The starting design is a nanobody that rests all three of its CDR loops, and a little of its framework, against a SnoaL-like domain-containing protein from Colletotrichum. Structures and binding outcomes here all come from prediction, with nothing measured.

The target: MKLNISSISAGLAILASMPAQAATYCPPRPASPTEQRQIFQEFYQKLYVDINATQAMLDHAAEDYIQHNPYALSGRDNSIQALSFVTPETVKFNVTFSGIDGDLAFVYLRMDVAGTPRPNAVVDLFRFNGSCVQEHWDVMQERPDNATNPLDMW

The starting nanobody: QVQLVESGGGSVQPGGSLRLSCVVSGYTFNIILMGWFRQVPGKGLEWVSGIFVETNSPYYADSVKGRFTISQDNAKNTVYLQMNSLKPEDTAMYYCAALVYDEDEGAFYNYWGKGTQVTVSS

Structure prediction before any mutation:
Amino acid sequence: MKLNISSISAGLAILASMPAQAATYCPPRPASPTEQRQIFQEFYQKLYVDINATQAMLDHAAEDYIQHNPYALSGRDNSIQALSFVTPETVKFNVTFSGIDGDLAFVYLRMDVAGTPRPNAVVDLFRFNGSCVQEHWDVMQERPDNATNPLDMW
Amino acid sequence: QVQLVESGGGSVQPGGSLRLSCVVSGYTFNIILMGWFRQVPGKGLEWVSGIFVETNSPYYADSVKGRFTISQDNAKNTVYLQMNSLKPEDTAMYYCAALVYDEDEGAFYNYWGKGTQVTVSS
Repeated sequence: MKLNISSISAGLAILASMPAQAATYCPPRPASPTEQRQIFQEFYQKLYVDINATQAMLDHAAEDYIQHNPYALSGRDNSIQALSFVTPETVKFNVTFSGIDGDLAFVYLRMDVAGTPRPNAVVDLFRFNGSCVQEHWDVMQERPDNATNPLDMW
Repeated sequence: QVQLVESGGGSVQPGGSLRLSCVVSGYTFNIILMGWFRQVPGKGLEWVSGIFVETNSPYYADSVKGRFTISQDNAKNTVYLQMNSLKPEDTAMYYCAALVYDEDEGAFYNYWGKGTQVTVSS
């Protein structure tokens, strides 16, 4: 069975070149599961592919964003500050798994930070409230130099 | 704990120059990056420039390339931002920040100064 996919791919590339200033997703509005998946794909693109955390948060995160990372306070502005050094020059992400089930999105990735000795496995969890990213959890684990398991964590 | 104190802000006319300083004190080991950020009232925080401390490697936002220069003086524990050809849109509160990596915890910390005001107006 042959798949004919060229038209859809071209449409997405064209949309990716448009200015991002036109799309904000907070305050929350009702979103179907299909719409939430599309919105999550946009958020994912900005945060993990473009590595533009500030724009991802401005466009997608609630002003009263609930943060569970132990090193950052709740609030969109506080998360922007905590992520301020995340840029293409400083961080590389290599995502192994991602998805969304109900209102909960997950991303499992390898993170490399320039100037640090070892990569981290990272899990990010995001809870949607309709169109809006409302809440975040993460865990991190550094790959030790002397790991017992020869398989990568990612 | 790392403490950061900015100085050197002020008022200048368009085309003028200012040099900001950020003095770093406290436990300073494992600072990966020093950076400058700015904020216009009612707007989000904007990254301006950074420097990789160990390699002395500077990098810049597109809006300031060619006009701003970040540098460091390790003997004085100080990071500088030389701002030339200043424009009215450079008017903002400027913050110094540090990214610290704690190898024992595998954790990253951001430390921030209180800011210094830069005003560019005719």

Numbering runs sequentially along each chain, without an antibody scheme. Binder Leu33, Phe37, Ala97 and Leu99 gather around target Phe85. CDR2 lies by target Glu89, Thr90 and Ala114, while CDR3 reaches target Tyr71, Ala82 and Glu142. Each step makes one or two swaps in the working design, the best binder so far.

## Step 1: Phe52

Phe52 in CDR2 rests on target Thr90 and Ala114. Which way does Phe52 to Met push predicted binding?

Downward, and no reliable pose emerges. Methionine is also hydrophobic, so its flexibility may be the drawback.

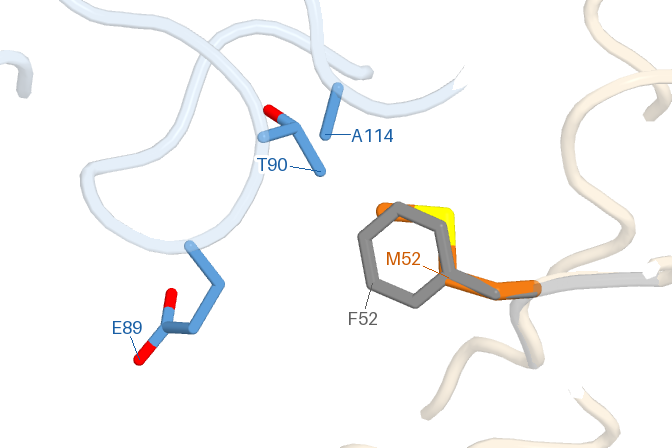
Phe52 to Met, overlaid on the earlier pose near target Glu89, Thr90 and Ala114, with the old side chain gray, the new orange and target residues blue. Only one of the repeated predictions is pictured each time, with dashes for its possible hydrogen bonds; some don't hold up in repeat predictions, and the text doesn't count them.

## Step 2: Leu33

Leu33 in CDR1 touches target Phe85 and Thr90. If the working design acquires Leu33 to Ile, where does binding move?

Upward, the prediction says, so Ile33 stays. It keeps both partners, while binder Asn110 shifts its packing from target Ala82 to Phe85. Isoleucine branches closer to the backbone and may fit this hydrophobic spot more snugly.

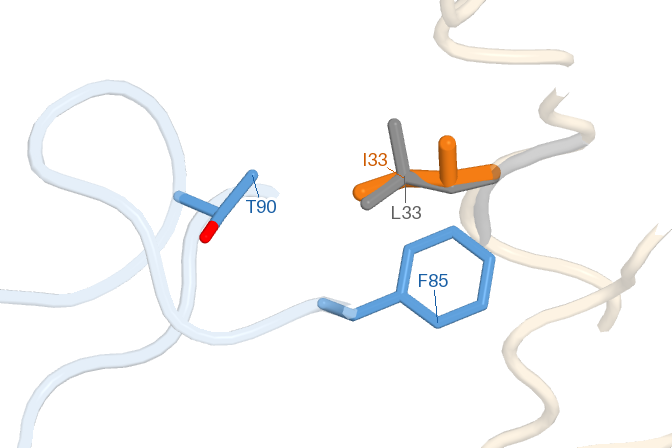
Leu33 to Ile by target Phe85 and Thr90, with the old binder overlaid on the new pose.

## Step 3: Ile32 and Tyr101

Ile32 in CDR1 lies against target Gly115 and Thr116. Tyr101 in CDR3 covers target Thr116 and Pro117 and hydrogen-bonds to Glu142. Should Ile32 to Thr with Tyr101 to Leu bind worse than the working design?

Yes, far worse by prediction, with no dependable pose. Leucine cannot make that hydrogen bond and threonine offers less hydrophobic surface, so either could be responsible.

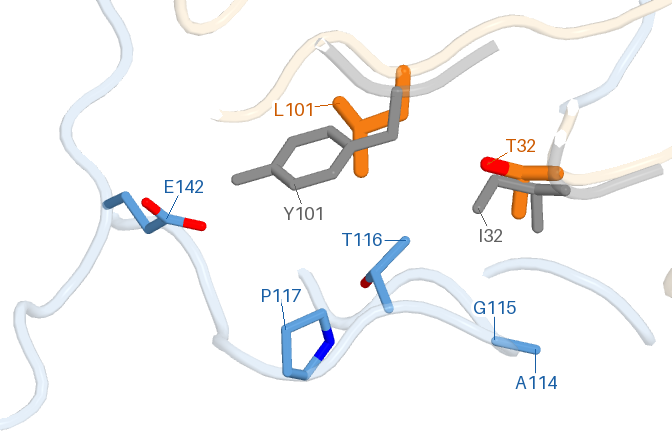
Tyr101 to Leu and Ile32 to Thr near target Gly115, Thr116, Pro117 and Glu142.

## Step 4: Tyr101 and Phe108

Along with Tyr101, the partner of target Glu142, CDR3 presents Phe108 to target Val113 and Thr116. Do Tyr101 to Leu and Phe108 to Leu enhance affinity, reduce it or leave it alone?

They sharply reduce predicted affinity, and the pose is uncertain. Two broad rings give way to smaller side chains. Leu101 is shared with the previous step, making it a suspect, though it is never tested alone.

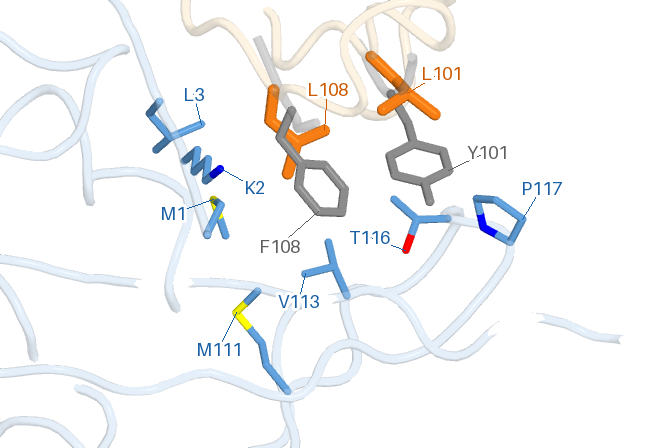
Phe108 to Leu and Tyr101 to Leu near target Met111, Val113, Thr116 and Pro117.

## Step 5: Phe52 and Leu99

Phe52 touches target Ala114, and Leu99 in CDR3 touches target Phe85. Does Phe52 to Ser with Leu99 to Lys give better affinity?

No, predicted affinity is much poorer, and the binder cannot be placed reliably. Both swaps bring polar groups to hydrophobic contacts, and burying lysine's charge would probably be costly.

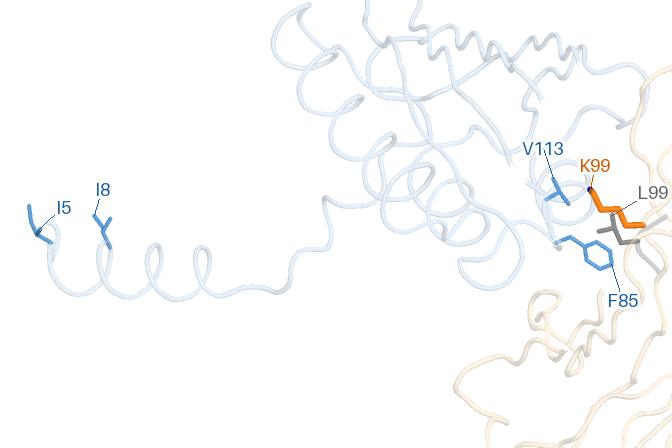
Leu99 to Lys near target Phe85 and Val113.

## Step 6: Phe29 and Glu105

Phe29 in CDR1 has no consistent target partner, and Glu105 in CDR3 now only grazes target Tyr71. In which direction do Phe29 to Ser and Glu105 to Arg push binding?

Upward in the model, and both join the working design. Ser29 has no regular partner either, and Arg105 only brushes the same tyrosine, so the contacts leave this gain unexplained.

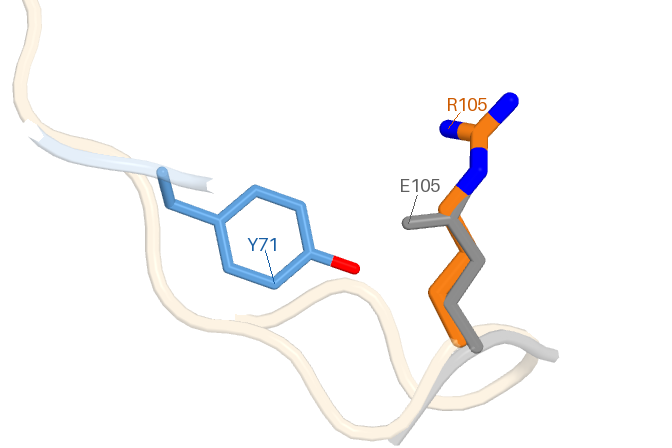
Glu105 to Arg beside target Tyr71.

## Step 7: Tyr59 and Arg105

Tyr59 in CDR2 lies against target Glu89 and Thr90, while Arg105 skims target Tyr71. Suppose we make Tyr59 to Arg and Arg105 to Asn: where does binding go?

Steeply downward, by prediction. The pose shifts, Arg59 forms a salt bridge with target Glu89, binder Trp47 meets that glutamate too, and Asn105 still skims target Tyr71. The salt bridge may be poor compensation for tyrosine's packing, although either swap could contribute.

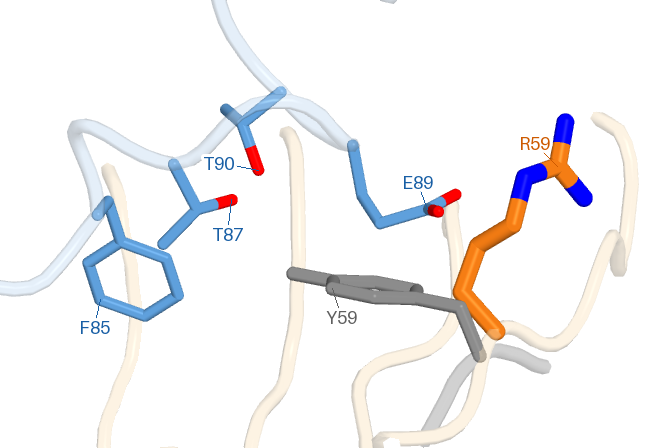
Tyr59 to Arg near target Thr87, Glu89 and Thr90.

## Step 8: Tyr59 and Leu99

Tyr59 covers target Glu89 and Thr90, and Leu99 meets target Phe85. Should we expect Tyr59 to Phe with Leu99 to Val to bind worse?

Yes, the modelled loss is large, and no convincing pose appears. Both swaps are conservative, but the missing hydroxyl or valine's shorter reach could matter.

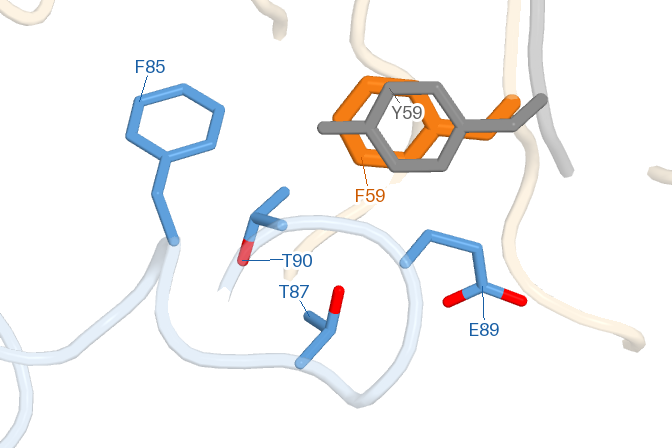
Tyr59 to Phe near target Phe85, Glu89 and Thr90.

## Step 9: Tyr59 and Asn110

Asn110 in CDR3 hydrogen-bonds to the backbone of target Gln81 and Ala82 and touches Phe85, while Tyr59 rests on target Glu89 and Thr90. How would you classify Tyr59 to Ser with Asn110 to Ser?

As affinity-reducing, in the prediction. The binder shifts, and Ser59 hardly reaches target Glu89. Ser110 retains target Phe85 but loses the backbone bonds. Serine is probably too short for either job.

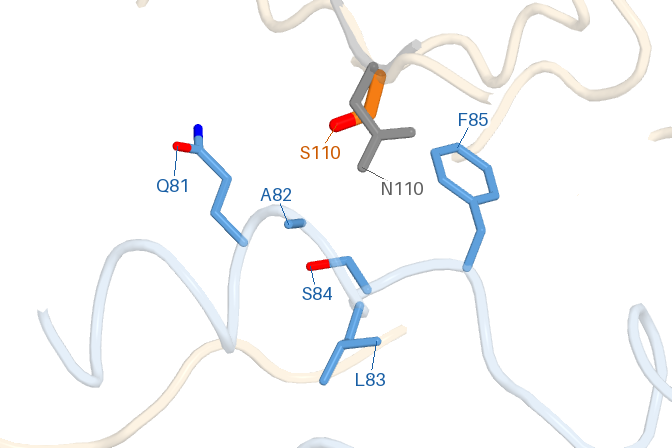
Asn110 to Ser near target Gln81, Ala82 and Phe85.

## Step 10: Gly35 and Phe52

Gly35 in CDR1 just grazes target Phe85, and Phe52 sits on target Thr90 and Ala114. Does Gly35 to Thr with Phe52 to Asn improve affinity?

No, computed affinity is far poorer, without a trustworthy pose. Threonine may crowd the space around target Phe85, and polar asparagine may be a poor substitute for the ring.

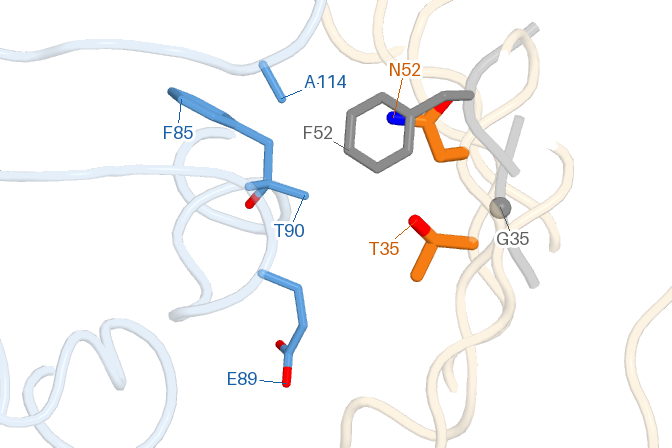
Phe52 to Asn and Gly35 to Thr near target Phe85, Thr90 and Ala114.

## Step 11: Asn110

Asn110 bonds to the backbone of target Gln81 and Ala82, beside Phe85. Which way does Asn110 to Phe push binding?

Far downward, according to the model. Phe110 contacts target Ala82 and Phe85, and the shifted pose brings binder Leu45 against target Gln81. The hydrogen bonds are gone, however, and this single swap suggests that added packing cannot replace them.

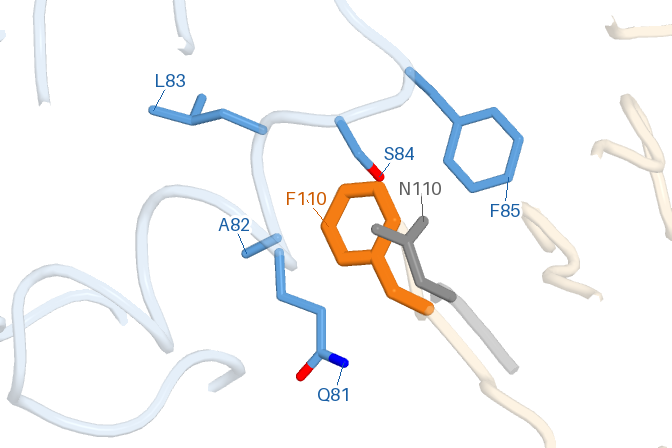
Asn110 to Phe near target Gln81, Ala82 and Phe85.

## Step 12: Glu103

Glu103 in CDR3 forms a salt bridge with target Arg118. If it becomes Asp, where does binding move?

Downward, the model predicts. The bridge survives, but the shorter side chain places its negative charge near target Glu142, and the two probably repel.

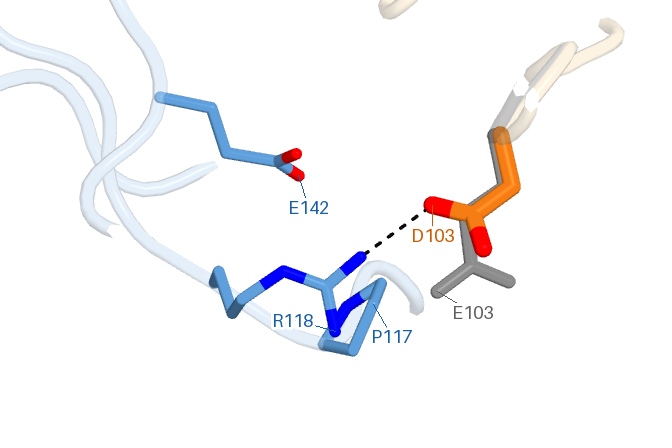
Glu103 to Asp by target Arg118 and Glu142, with the old binder overlaid on the new pose.

## Step 13: Phe52 and Ala98

Phe52 meets target Thr90 and Ala114, while Ala98 in CDR3 lightly touches target Phe85. Should Phe52 to Tyr with Ala98 to Met bind worse than the working design?

Yes, predicted binding is much weaker, and the pose is unresolved. Both swaps add bulk, perhaps where there is little room.

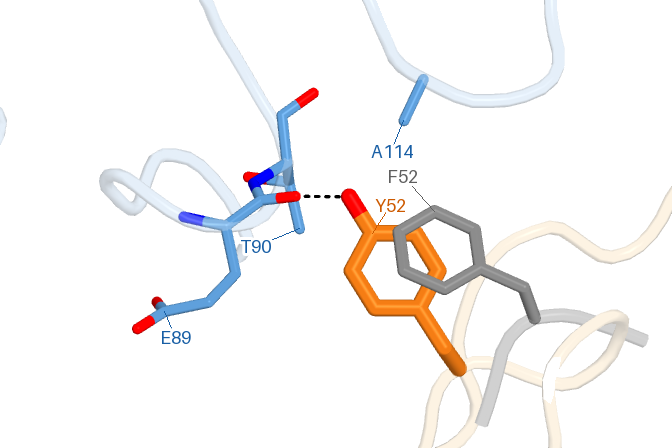
Phe52 to Tyr near target Glu89, Thr90 and Ala114.

## Step 14: Phe52 and Tyr109

Phe52 rests on target Thr90 and Ala114, and Tyr109 in CDR3 on target Tyr71. Are Phe52 to Ile and Tyr109 to Leu, together, enhancing, reducing or neutral?

They enhance predicted affinity, and both are kept. Ile52 holds target Ala114 alone, and Leu109 stays on target Tyr71. As the pose shifts, binder Ile32, Arg105 and Phe108 gain packing on target Thr116, Tyr71 and Met111, respectively. Binder Tyr101 leaves target Thr116, and binder Glu103 loses its salt bridge. The compact hydrophobic side chains may let the binder settle better, though neither swap can take sole credit.

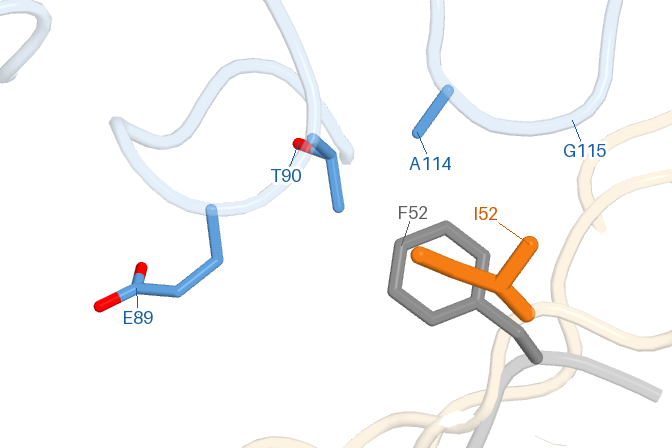
Phe52 to Ile near target Thr90, Ala114 and Gly115.

## Step 15: Tyr59 and Leu99

Tyr59 still lies on target Glu89 and Thr90, and Leu99 on target Phe85. Does Tyr59 to Phe with Leu99 to Gln give better affinity?

No, far poorer in the prediction. Both keep their partners, so the contacts alone do not account for it. A polar amide against the target's ring, or the lost hydroxyl, may be the cost.

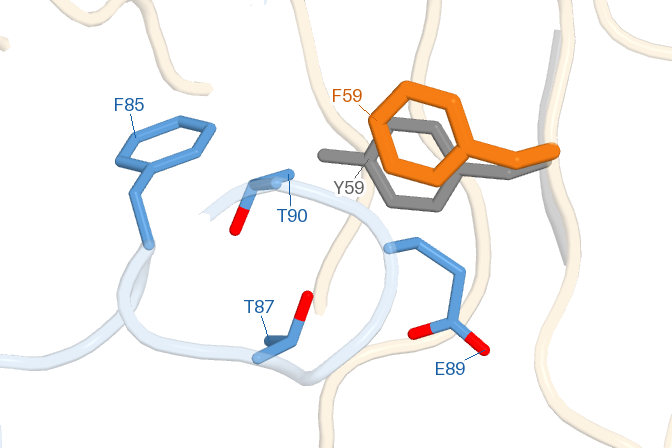
Tyr59 to Phe near target Phe85, Glu89 and Thr90.

## Step 16: Ala97 and Asn110

Ala97 in CDR3 touches target Phe85, as does Asn110, which also bonds to the backbone of target Gln81 and Ala82. Which way do Ala97 to Ser and Asn110 to Leu push binding?

Sharply downward, by prediction. Ser97 has no lasting target contact, and Leu110 merely leans on target Ala82. Losing both the backbone bonds and the packing on Phe85 is the likely cause.

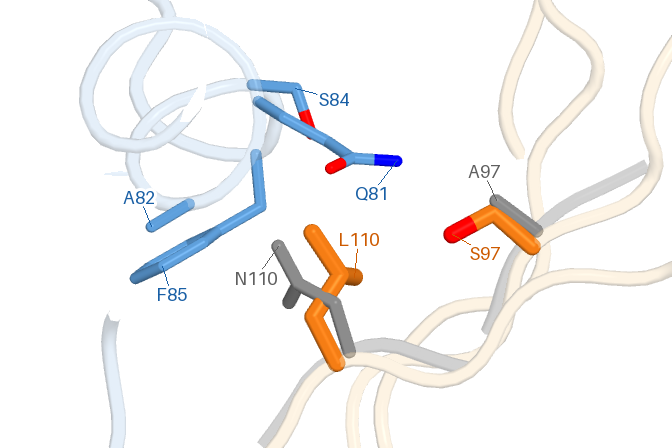
Asn110 to Leu and Ala97 to Ser near target Gln81, Ala82 and Phe85.

## What this target wants

The best design comes from step 14 and carries Ser29, Ile33, Ile52, Arg105 and Leu109. It has a confidently modelled interface and is predicted to bind far better than the start.

Its sequence: QVQLVESGGGSVQPGGSLRLSCVVSGYTSNIIIMGWFRQVPGKGLEWVSGIIVETNSPYYADSVKGRFTISQDNAKNTVYLQMNSLKPEDTAMYYCAALVYDEDRGAFLNYWGKGTQVTVSS

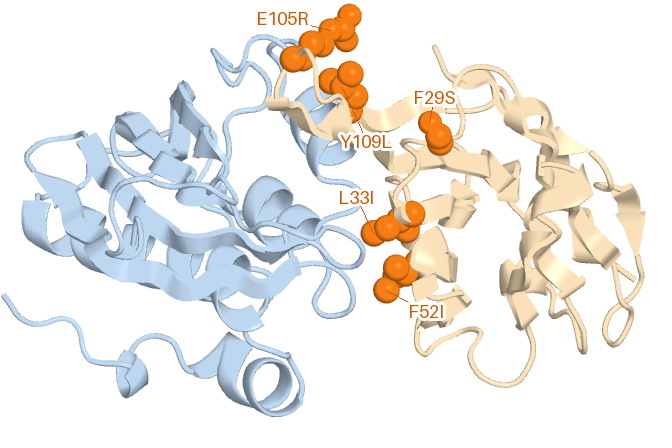
The final complex, with the target pale blue, the binder pale orange and side chains that differ from the start as orange spheres.

The predictions favor a close hydrophobic fit around target Phe85, supplied by binder Ile33, Phe37, Ala97 and Leu99. Binder Ile52 covers target Ala114, Leu109 meets target Tyr71, and the ring of Phe108 spans target Met111, Val113, Thr116 and Met140.

They also favor specific polar partners: binder Asn110 for the target backbone at Gln81 and Ala82, and binder Tyr101 for target Glu142. Binder Tyr59 appears to suit target Glu89 and Thr90, though the evidence at binder positions 59, 99, 101 and 108 comes only from paired swaps.

The predictions discourage giving up Asn110's hydrogen bonds for hydrophobic bulk, putting methionine or polar side chains at binder position 52, making position 99 polar, and bringing negative charge close to target Glu142.